# Side-chain changes in an antibody Fv modelled against a conjugal transfer protein

The target is a conjugal transfer protein, or possibly one domain of it. The site is a helical face with neighbouring loop residues, presenting two adjacent glutamates beside a tyrosine-rich surface. All structures and binding outcomes here are computed predictions, with no affinity measurements behind them.

Target sequence: MNTKIRSRTSFPRVLEENLYQAYQEGKRSVDFLLLFPVSEQERDQIILQVKSYSVVLDAKWRFGTVLFTAYIRH

Starting Fv: VH: QVQLVQSGAEVKKPGSSVKVSCKASGGGSVNYIDSWVRQAPGQGLEWMGGISNISGTTNYAQKFQGRVTITADESTSTAYMELSSLRSEDTAVYYCARTFTPNGSPGPFRIWGQGTMVTVSS VL: DIQMTQSPSTLSASVGDRVTITCRASQSISNWLAWYQQKPGKAPKLLIYKADWLPSGVPSRFSGSGSGTEFTLTISSLQPDDFATYYCQQYYTAVLTFGGGTKVEIK

The predicted pose of the binder on its target:
Amino acid sequence: MNTKIRSRTSFPRVLEENLYQAYQEGKRSVDFLLLFPVSEQERDQIILQVKSYSVVLDAKWRFGTVLFTAYIRH
Amino acid sequence: QVQLVQSGAEVKKPGSSVKVSCKASGGGSVNYIDSWVRQAPGQGLEWMGGISNISGTTNYAQKFQGRVTITADESTSTAYMELSSLRSEDTAVYYCARTFTPNGSPGPFRIWGQGTMVTVSS
Amino acid sequence: DIQMTQSPSTLSASVGDRVTITCRASQSISNWLAWYQQKPGKAPKLLIYKADWLPSGVPSRFSGSGSGTEFTLTISSLQPDDFATYYCQQYYTAVLTFGGGTKVEIK
């Protein structure tokens, strides 16, 4: 697991920094593990937020977890 | 890694024009703004203007309005800054810098070119 | 245009000192403020944006604070690598402006 996000408060910053760093480094993907619980509605909103970044091709939750992968343009 | 690489140093006469290029290496199609920032010897940073790749919209500092033209060629991943009617006060290092943006909104300069020295002398 | 005023213009300090640099905007810019570090002969480097967000790879001894019109950059324990010139920059409007810079010199 590459990136842990500890709170809703830190989520936007940690997300953005790791997405742009992955893009700058030429990585194909980056994994995020949330260390706080999320509802099904929050899971959907998180994917929409992550996909709003133009550096992101796609984003998906690993089934049954609070881990998601962002797939990065190269 | 994504880098911005600028054209080489130039020596120009007063009244002429200069066109500096800034080529992005790496990366796919993403949303960004390319800006131009200059720095005269011993002086601070001065934003000149920028261009969005989303809409092609340009914004210029009022000081440079009418003398600066910023363009981009998406097929070569290259931005250009042309400054006309040069005077000795335009002697500076010219930087390009990139902002990543979801929608064309302003943001911080995350990536900088190496700078291009332009010397204007009679 | 929004004027950005930095103070001090020059600061002498020793390794290990706590250093604070101030930036003031002529009107509210919310938190749309960045800080850059520049060493002689080199391009600037982004240190902080959105007033207090650190990009990846920036040492944690750097911190930012403020909103509205008053902003600070703090270096909690100055290191030899931190002797440089620091610039603030607003990006609240599409017409961007920098502060005049603060040179941090070895005492």
């Amino acid at each position: 697991m590459n990136t842990k996000i500890r709170s809703r408060t830190s989520f936007p910053r940690v997300l953005e920094e790791n997405l742009y760093q992955a893009y700058q480094e030429g990585k194909r993907s980056v994994d995020f593990l949330l260390l706080f619980p999320v509802s099904e509605q929050e899971r959907d909103q998180i994917i929409l937020q992550v996909k709003s970044y133009s550096v992101v091709l796609d984003a998906k939750w690993r089934f049954g977890t609070v881990l998601f992968t962002a797939y990065i343009r190269h | 890694q994504v880098q911005l690489v600028q054209s080489g140093a130039e020596v120009k006469k007063p009244g002429s024009s200069v066109k500096v290029s800034c080529k992005a290496s790496g990366g796919g199609s993403v949303n960004y703004i390319d800006s131009w920032v200059r720095q005269a010897p011993g002086q601070g940073l001065e934003w000149m203007g920028g261009i969005s790749n989303i809409s092609g919209t340009t914004n210029y500092a009022q000081k440079f309005q009418g003398r600066v033209t910023i363009t981009a060629d998406e097929s070569t991943s290259t931005a250009y800054m042309e400054l006309s009617s040069l005077r000795s006060e335009d002697t500076a290092v010219y930087y390009c810098a990139r902002t990543f943006t979801p929608n064309g909104s302003p943001g911080p300069f995350r990536i900088w070119g190496q700078g291009t020295m332009v010397t204007v002398s009679s | 245009d929004i004027q950005m005023t930095q103070s001090p213009s020059t600061l002498s300090a020793s390794v290990g000192d706590r250093v604070t640099i101030t930036c003031r905007a002529s009107q509210s810019i919310s938190n749309w403020l960045a800080w850059y570090q520049q060493k002689p002969g080199k391009a600037p480097k982004l240190l902080i944006y959105k007033a207090d967000w650190l990009p990846s790879g920036v040492p944690s001894r750097f911190s930012g604070s403020g909103s509205g019109t008053e902003f600070t950059l703090t270096i909690s324990s100055l290191q030899p690598d931190d002797f440089a010139t620091y610039y603030c920059q607003q990006y609240y409007t599409a017409v961007l402006t920098f502060g005049g810079g603060t040179k941090v010199e070895i005492k």

The prefixes H: and L: mark the binder's heavy and light chains, and unprefixed residues belong to the target. Numbering is sequential along each chain and follows no antibody scheme.

In the starting model, H:Arg110 of CDR-H3 forms salt bridges with Glu16 and Glu17, while H:Phe100 lies against Tyr20 and Tyr23. L:Tyr49 hydrogen-bonds to both glutamates, and L:Ser56 to Glu17 and Gln21. H:Val2 and H:Val30 meet Tyr23, and H:Asn31 contacts Ser54. Each design is compared with the parent, the best design so far.

## 1. L:W53Y

L:W53Y is predicted to weaken binding greatly. In the parent, this CDR-L2 tryptophan rests against Pro12, Arg13 and Glu16, whereas the tyrosine design cannot be placed reliably on the target. The smaller ring may cover too little of this end of the helix.

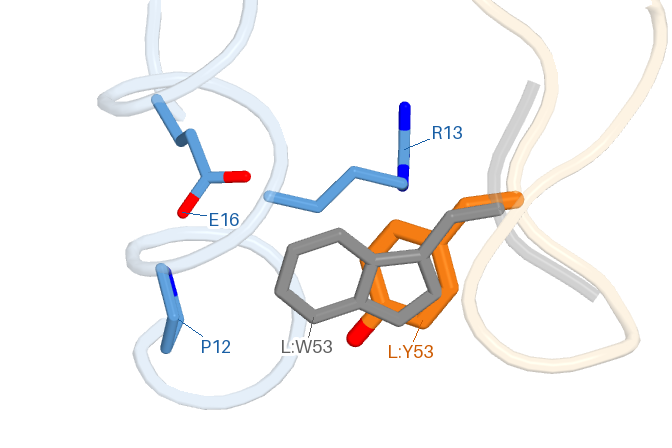
L:W53Y laid onto the parent's pose, with the old side chain gray, the new one orange and target residues Pro12, Arg13 and Glu16 blue. Only one of the repeated predictions is pictured each time, with dashes for its possible hydrogen bonds; some don't hold up in repeat predictions, and the text doesn't count them.

## 2. H:T101G

With H:T101G, the modelled interaction gets much stronger. The CDR-H3 threonine only grazes Tyr20, and the glycine only grazes Glu16 and Tyr53, but the adjacent H:Phe100 gains packing against Glu16, Leu19 and Tyr53. Removing a branched side chain probably gives the loop the room or backbone freedom to seat that ring more fully.

The gain comes despite lost hydrogen bonds from H:Gly28 to His74 and from L:Ser56 to Gln21, and lost packing of H:Val30 against Ser54. This design becomes the parent.

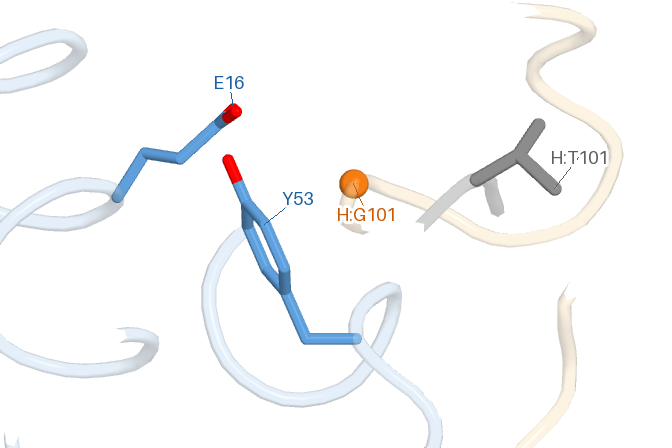
H:T101G with target residues Glu16 and Tyr53.

## 3. H:N103Q

H:N103Q is predicted to be tolerated, leaving binding about the same. At this CDR-H3 position, both residues make a backbone-to-backbone hydrogen bond with Ser52, which a slightly longer neutral amide apparently leaves undisturbed. The parent keeps its asparagine.

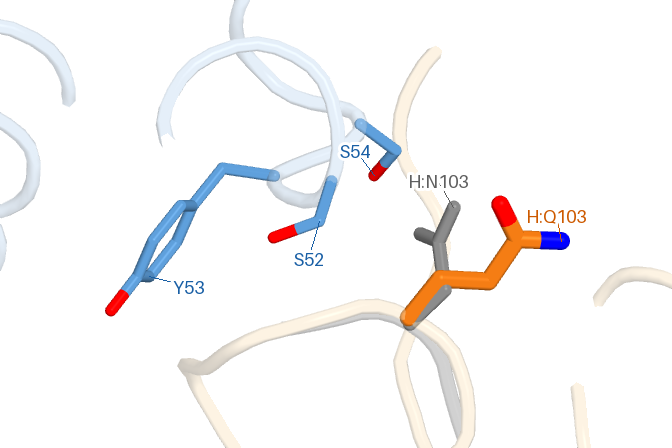
H:N103Q with target residues Ser52, Tyr53 and Ser54.

## 4. H:R110V

H:R110V is expected to hurt binding severely. The arginine pairs with Glu16 and Glu17 and lies against Tyr20; with valine, no dependable binding pose emerges. A short hydrocarbon side chain cannot form salt bridges, which likely accounts for the loss.

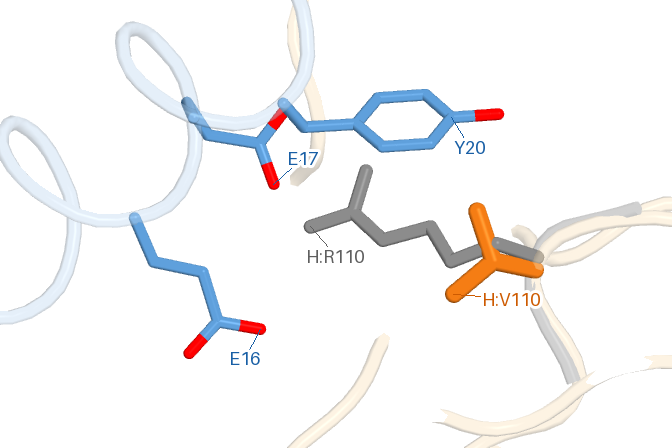
H:R110V laid onto the parent's pose, with target residues Glu16, Glu17 and Tyr20.

## 5. H:R110N

The H:R110N design is predicted to bind far worse. Asparagine can donate hydrogen bonds, yet the model finds no convincing arrangement to replace the arginine's contacts with Glu16, Glu17 and Tyr20. Polarity without length or positive charge seems insufficient here.

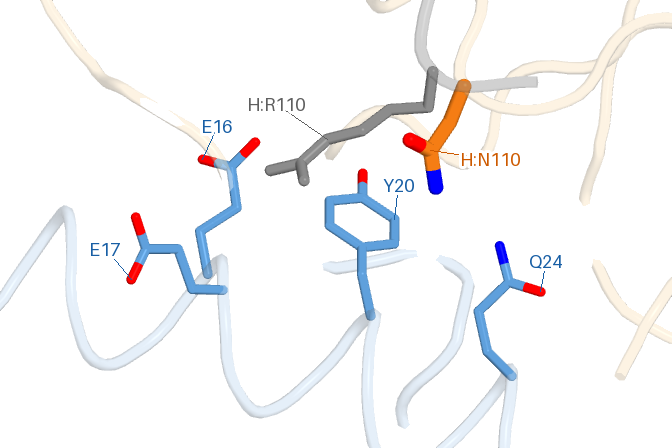
H:R110N with target residues Glu16, Glu17, Tyr20 and Gln24.

## 6. H:F109I + L:W32N

Together, H:F109I + L:W32N are predicted to strengthen binding. They replace large aromatic residues in CDR-H3 and CDR-L1, but neither position holds a consistent target contact before or after, so direct contacts do not explain the gain. An effect on loop shape is possible, and neither change can be credited alone. Both join H:T101G in the new parent.

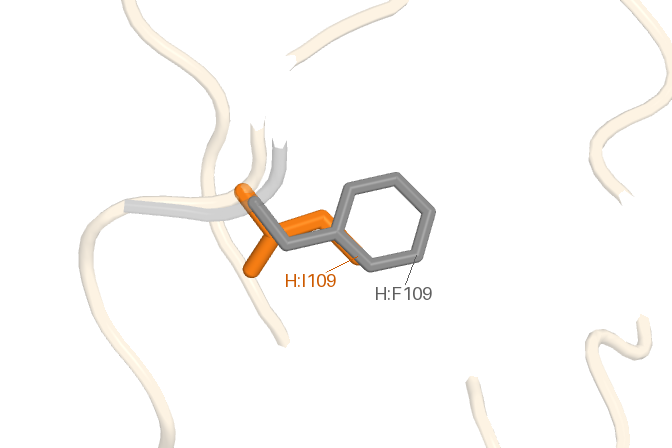
H:F109I, with no target residue near enough to be drawn.

## 7. H:N103F

H:N103F makes the modelled interaction much weaker. In the current parent, the asparagine packs against Ser52 and hydrogen-bonds to its backbone through both main chain and side chain. Phenylalanine keeps the packing and the main-chain bond but loses the side-chain bond, and L:Ser56 also loses a hydrogen bond to Glu17. A bulky nonpolar ring appears to be a poor substitute for the amide.

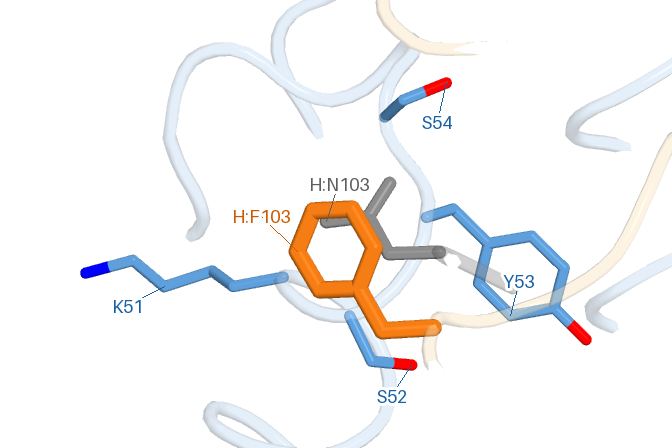
H:N103F with target residues Lys51, Ser52, Tyr53 and Ser54.

## 8. H:G101E

H:G101E is predicted to be highly damaging. Glycine's faint contacts with Glu16 and Tyr53 give way to no persistent contact. H:Phe100 loses its packing against those same residues, and H:Asn103 loses its backbone bond to Ser52. As with threonine, a side chain here seems to keep the loop from settling, and repulsion from Glu16 may add to the cost.

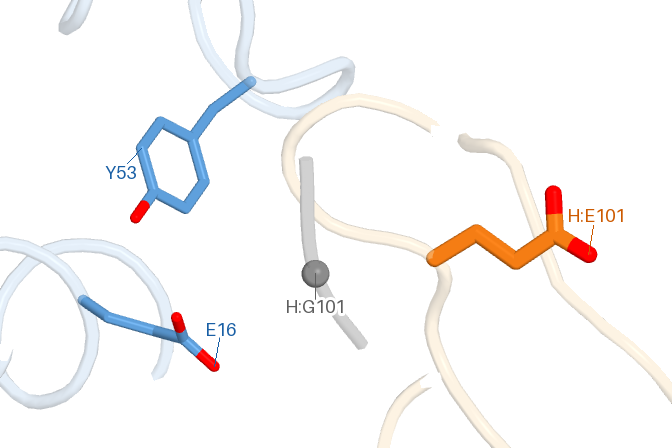
H:G101E with target residues Glu16 and Tyr53.

## 9. H:R110E

Reversing the charge with H:R110E is predicted to weaken binding sharply. A carboxylate replaces the group that bridges Glu16 and Glu17, and the design has no well-defined pose. Repulsion is plausible, although the valine and asparagine designs suggest that losing the arginine is costly enough by itself.

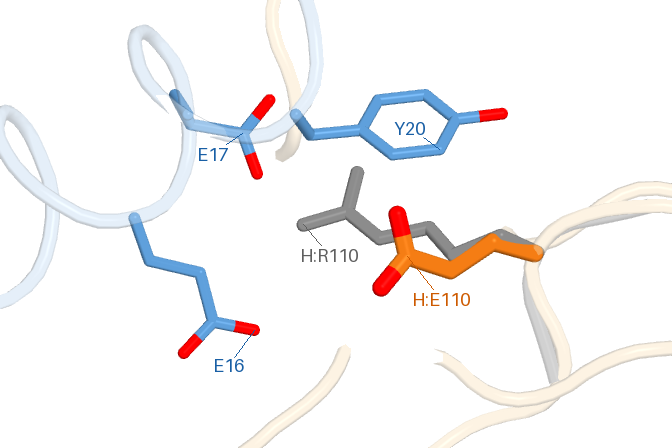
H:R110E laid onto the parent's pose, with target residues Glu16, Glu17 and Tyr20.

## 10. L:Y49F

With L:Y49F, the Fv is predicted to bind much worse. The parent's framework tyrosine lies against Glu16 and Glu17 and hydrogen-bonds to Glu17, while the phenylalanine design cannot be positioned with confidence. Only the hydroxyl is removed, which suggests that its bond to the acidic patch matters.

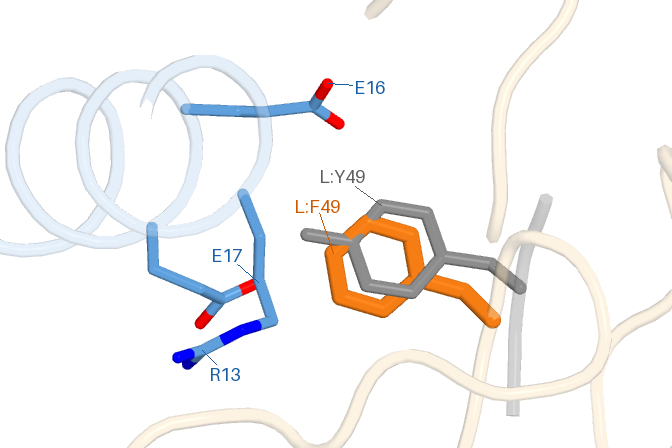
L:Y49F with target residues Arg13, Glu16 and Glu17.

## 11. H:R98Y + L:Y49F

The pair H:R98Y + L:Y49F is expected to hurt binding badly. In CDR-H3, H:Arg98 hydrogen-bonds to Tyr23, which the replacement tyrosine merely brushes. L:Phe49 still meets both glutamates but has no bond to Glu17. Also lost are H:Val2 packing with Gln24, H:Val30 packing with Tyr23 and a bond from L:Ser56 to Glu17. Since L:Y49F alone is predicted to be very damaging, the effect of H:R98Y remains unresolved.

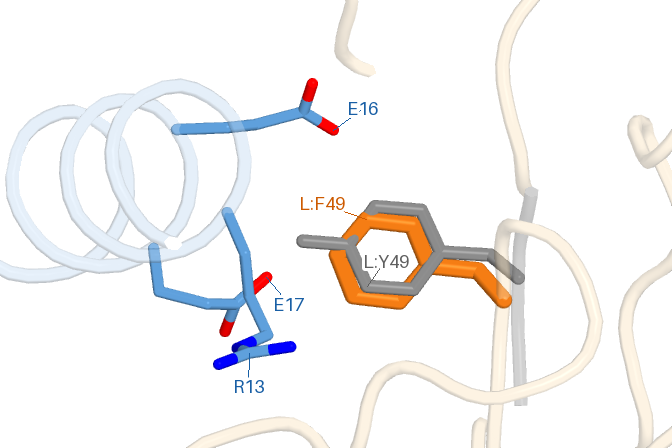
L:Y49F in the paired design, with target residues Arg13, Glu16 and Glu17.

## 12. H:F100L + L:S56I

The modelled interaction gets far weaker with H:F100L + L:S56I. H:Phe100 spans Glu16, Leu19, Tyr20, Tyr23, Tyr53 and Val55, whereas leucine reaches only Tyr20 and Tyr23. In CDR-L2, isoleucine keeps the backbone bond to Glu17 but trades serine's side-chain bond for packing against Glu17, Asn18 and Gln21.

New contacts elsewhere, including a backbone bond from H:Gly101 to Tyr20, do not compensate. The lost ring, the lost hydroxyl or both could be responsible.

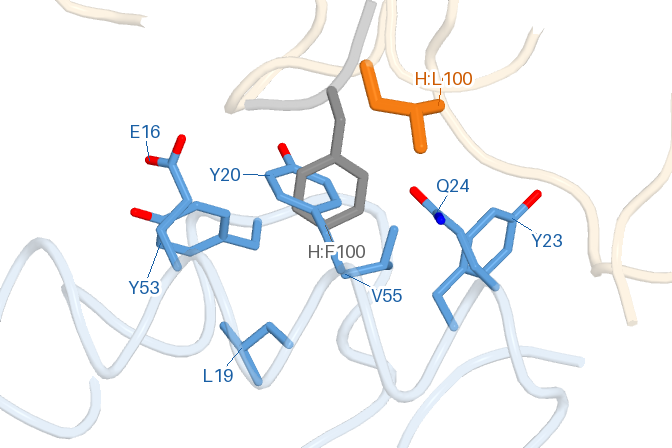
H:F100L with target residues including Leu19, Tyr20, Tyr23, Tyr53 and Val55.

## 13. H:N103D

H:N103D is predicted to be strongly damaging. The asparagine's hydrogen bonds and packing with Ser52 give way to a complex with no reliable pose. Aspartate has nearly the same shape, but it is negatively charged and its side chain cannot donate a hydrogen bond. Taken with the glutamine and phenylalanine designs, this points to a preference for a neutral amide.

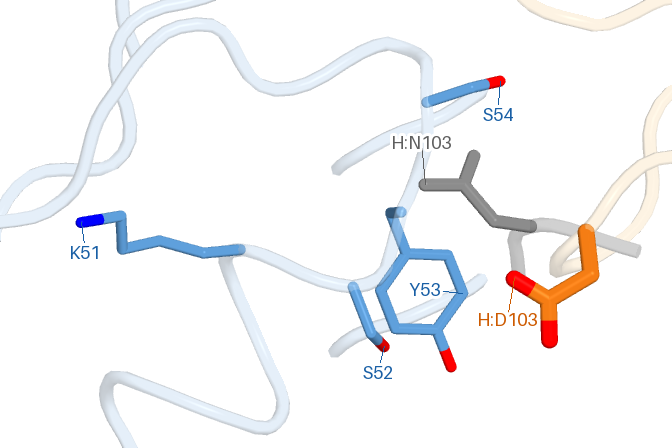
H:N103D with target residues Lys51, Ser52, Tyr53 and Ser54.

## 14. H:Y32R + L:P55R

The design carrying H:Y32R + L:P55R is predicted to bind far worse. The CDR-H1 change removes a marginal contact with Tyr23. In CDR-L2, where proline hardly reaches Glu17, arginine packs against it and hydrogen-bonds to Gln24. Other packing is gained too, but H:Phe100 loses Glu16 and Leu19, and H:Val2 loses its backbone bond to Gln24. Either change may shift the interface at the expense of the phenylalanine's fit.

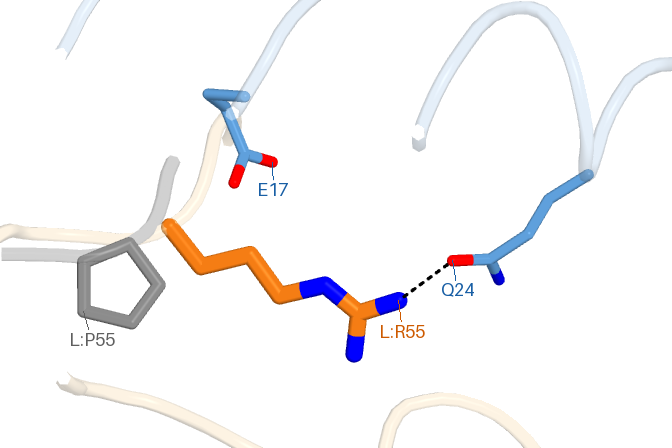
L:P55R with target residues Glu17 and Gln24.

## 15. H:P108Y + H:I111S

H:P108Y + H:I111S is predicted to weaken binding substantially. In CDR-H3, tyrosine turns the proline's slight contact with Glu16 into packing and a hydrogen bond, while serine gives up most of the isoleucine's contact with Tyr20. H:Arg110 loses its salt bridge to Glu16, and H:Phe100 its packing with Tyr23. Competition for Glu16 and reduced cover of Tyr20 are both plausible causes, and this design cannot separate them.

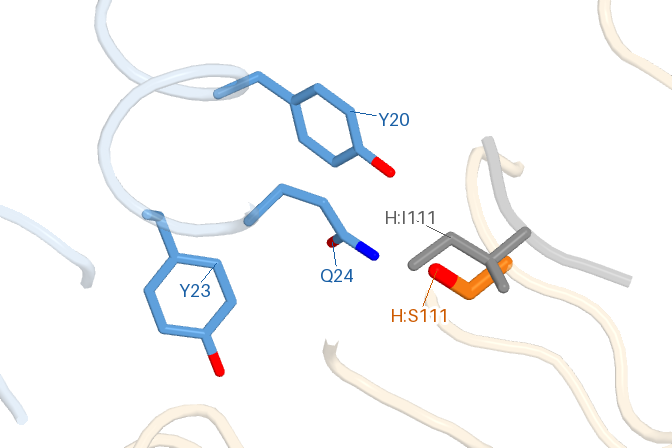
H:I111S with target residues Tyr20, Tyr23 and Gln24.

## 16. L:L54F

L:L54F leaves the modelled interaction much weaker. Both leucine and phenylalanine at this CDR-L2 position only skim Arg13 and Glu17, but nearby L:Ser56 loses a hydrogen bond to Glu17. The larger ring may disturb the loop, although the contacts explain little of so large an effect.

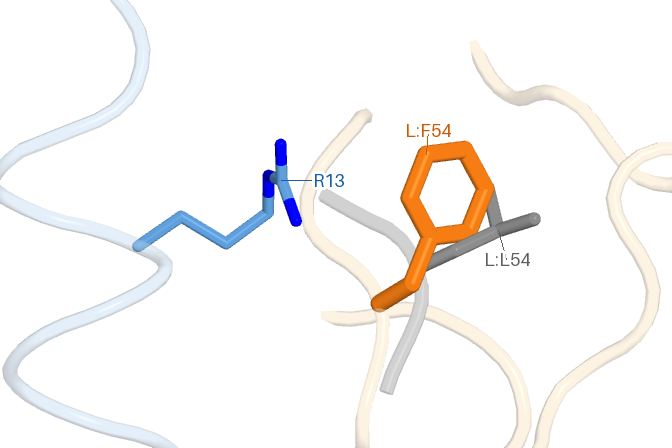
L:L54F with target residue Arg13.

## 17. H:P102A

H:P102A is expected to hurt binding. The CDR-H3 proline sits against Ser52 and Tyr53, and alanine retains only Tyr53. A new backbone bond between H:Gln1 and Gln24 does not make up the difference. The proline ring probably supplies both contact surface and loop rigidity.

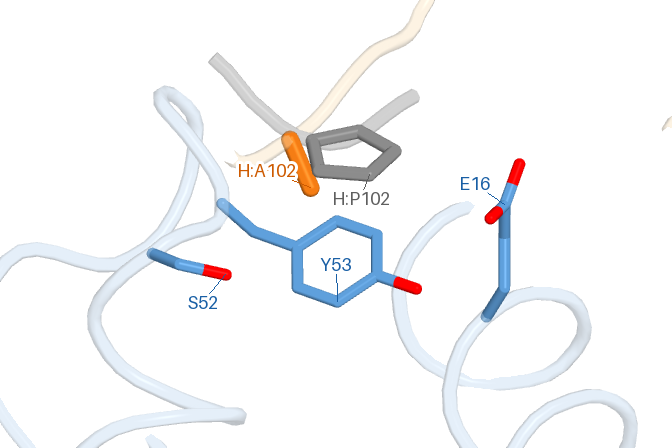
H:P102A with target residues Glu16, Ser52 and Tyr53.

## 18. H:P102G

H:P102G is predicted to weaken binding greatly. In place of proline's packing against Ser52 and Tyr53, glycine makes only glancing contact with these residues and Tyr20. H:Phe100 loses Glu16, Leu19 and Tyr53, which apparently outweighs gains such as backbone bonds from H:Gln1 to Gln24 and from H:Gly101 to Tyr20. The decline from proline to alanine to glycine suggests that a firm backbone here helps hold the phenylalanine in place.

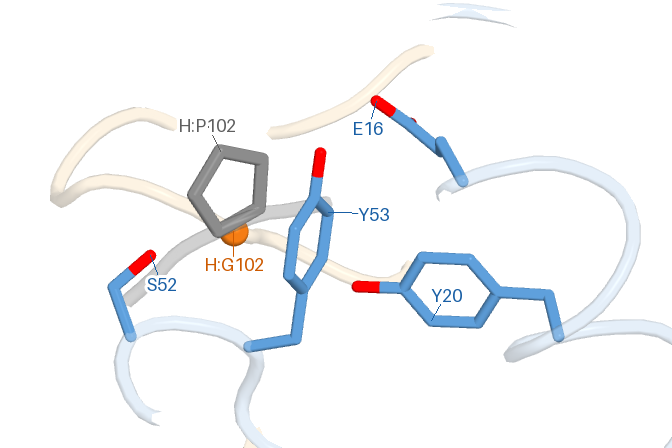
H:P102G with target residues Glu16, Tyr20, Ser52 and Tyr53.

## Final design and target preferences

The best design overall is design 6, which carries H:T101G + H:F109I + L:W32N. It is predicted to bind far better than the starting Fv, and its interface is modelled with confidence.

Final Fv: VH: QVQLVQSGAEVKKPGSSVKVSCKASGGGSVNYIDSWVRQAPGQGLEWMGGISNISGTTNYAQKFQGRVTITADESTSTAYMELSSLRSEDTAVYYCARTFGPNGSPGPIRIWGQGTMVTVSS VL: DIQMTQSPSTLSASVGDRVTITCRASQSISNNLAWYQQKPGKAPKLLIYKADWLPSGVPSRFSGSGSGTEFTLTISSLQPDDFATYYCQQYYTAVLTFGGGTKVEIK

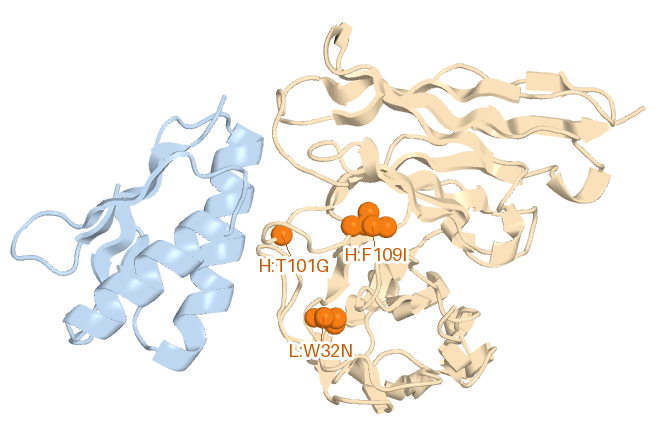
The whole final complex, with the target pale blue, the binder pale orange and the changes H:T101G, H:F109I and L:W32N as orange spheres.

The predictions favour a binder that meets Glu16 and Glu17 with a long, positively charged side chain, H:Arg110, and a hydroxyl-bearing ring, L:Tyr49. L:Ser56 adds hydrogen bonds to Glu17, though its contribution is never isolated. Beside this acidic patch, the broad ring of L:Trp53 is preferred for covering Pro12 and Arg13.

On the surface formed by Leu19, Tyr20, Tyr23, Tyr53 and Val55, the favoured models have a well-seated aromatic ring at H:Phe100. Its fit appears to depend on the absence of a side chain at H:Gly101 and the rigidity of H:Pro102. A neutral amide, as in H:Asn103, suits the position facing Ser52. The smaller H:Ile109 and L:Asn32 are favoured as a pair, away from direct contact.

The predictions argue against removing the charge or hydroxyl that serves the glutamates, enlarging H:Gly101 or L:Leu54, loosening H:Pro102, or putting an acid or a bulky ring in place of H:Asn103. Extra contacts elsewhere are not expected to help when they come with a poorer fit of H:Phe100 or H:Arg110.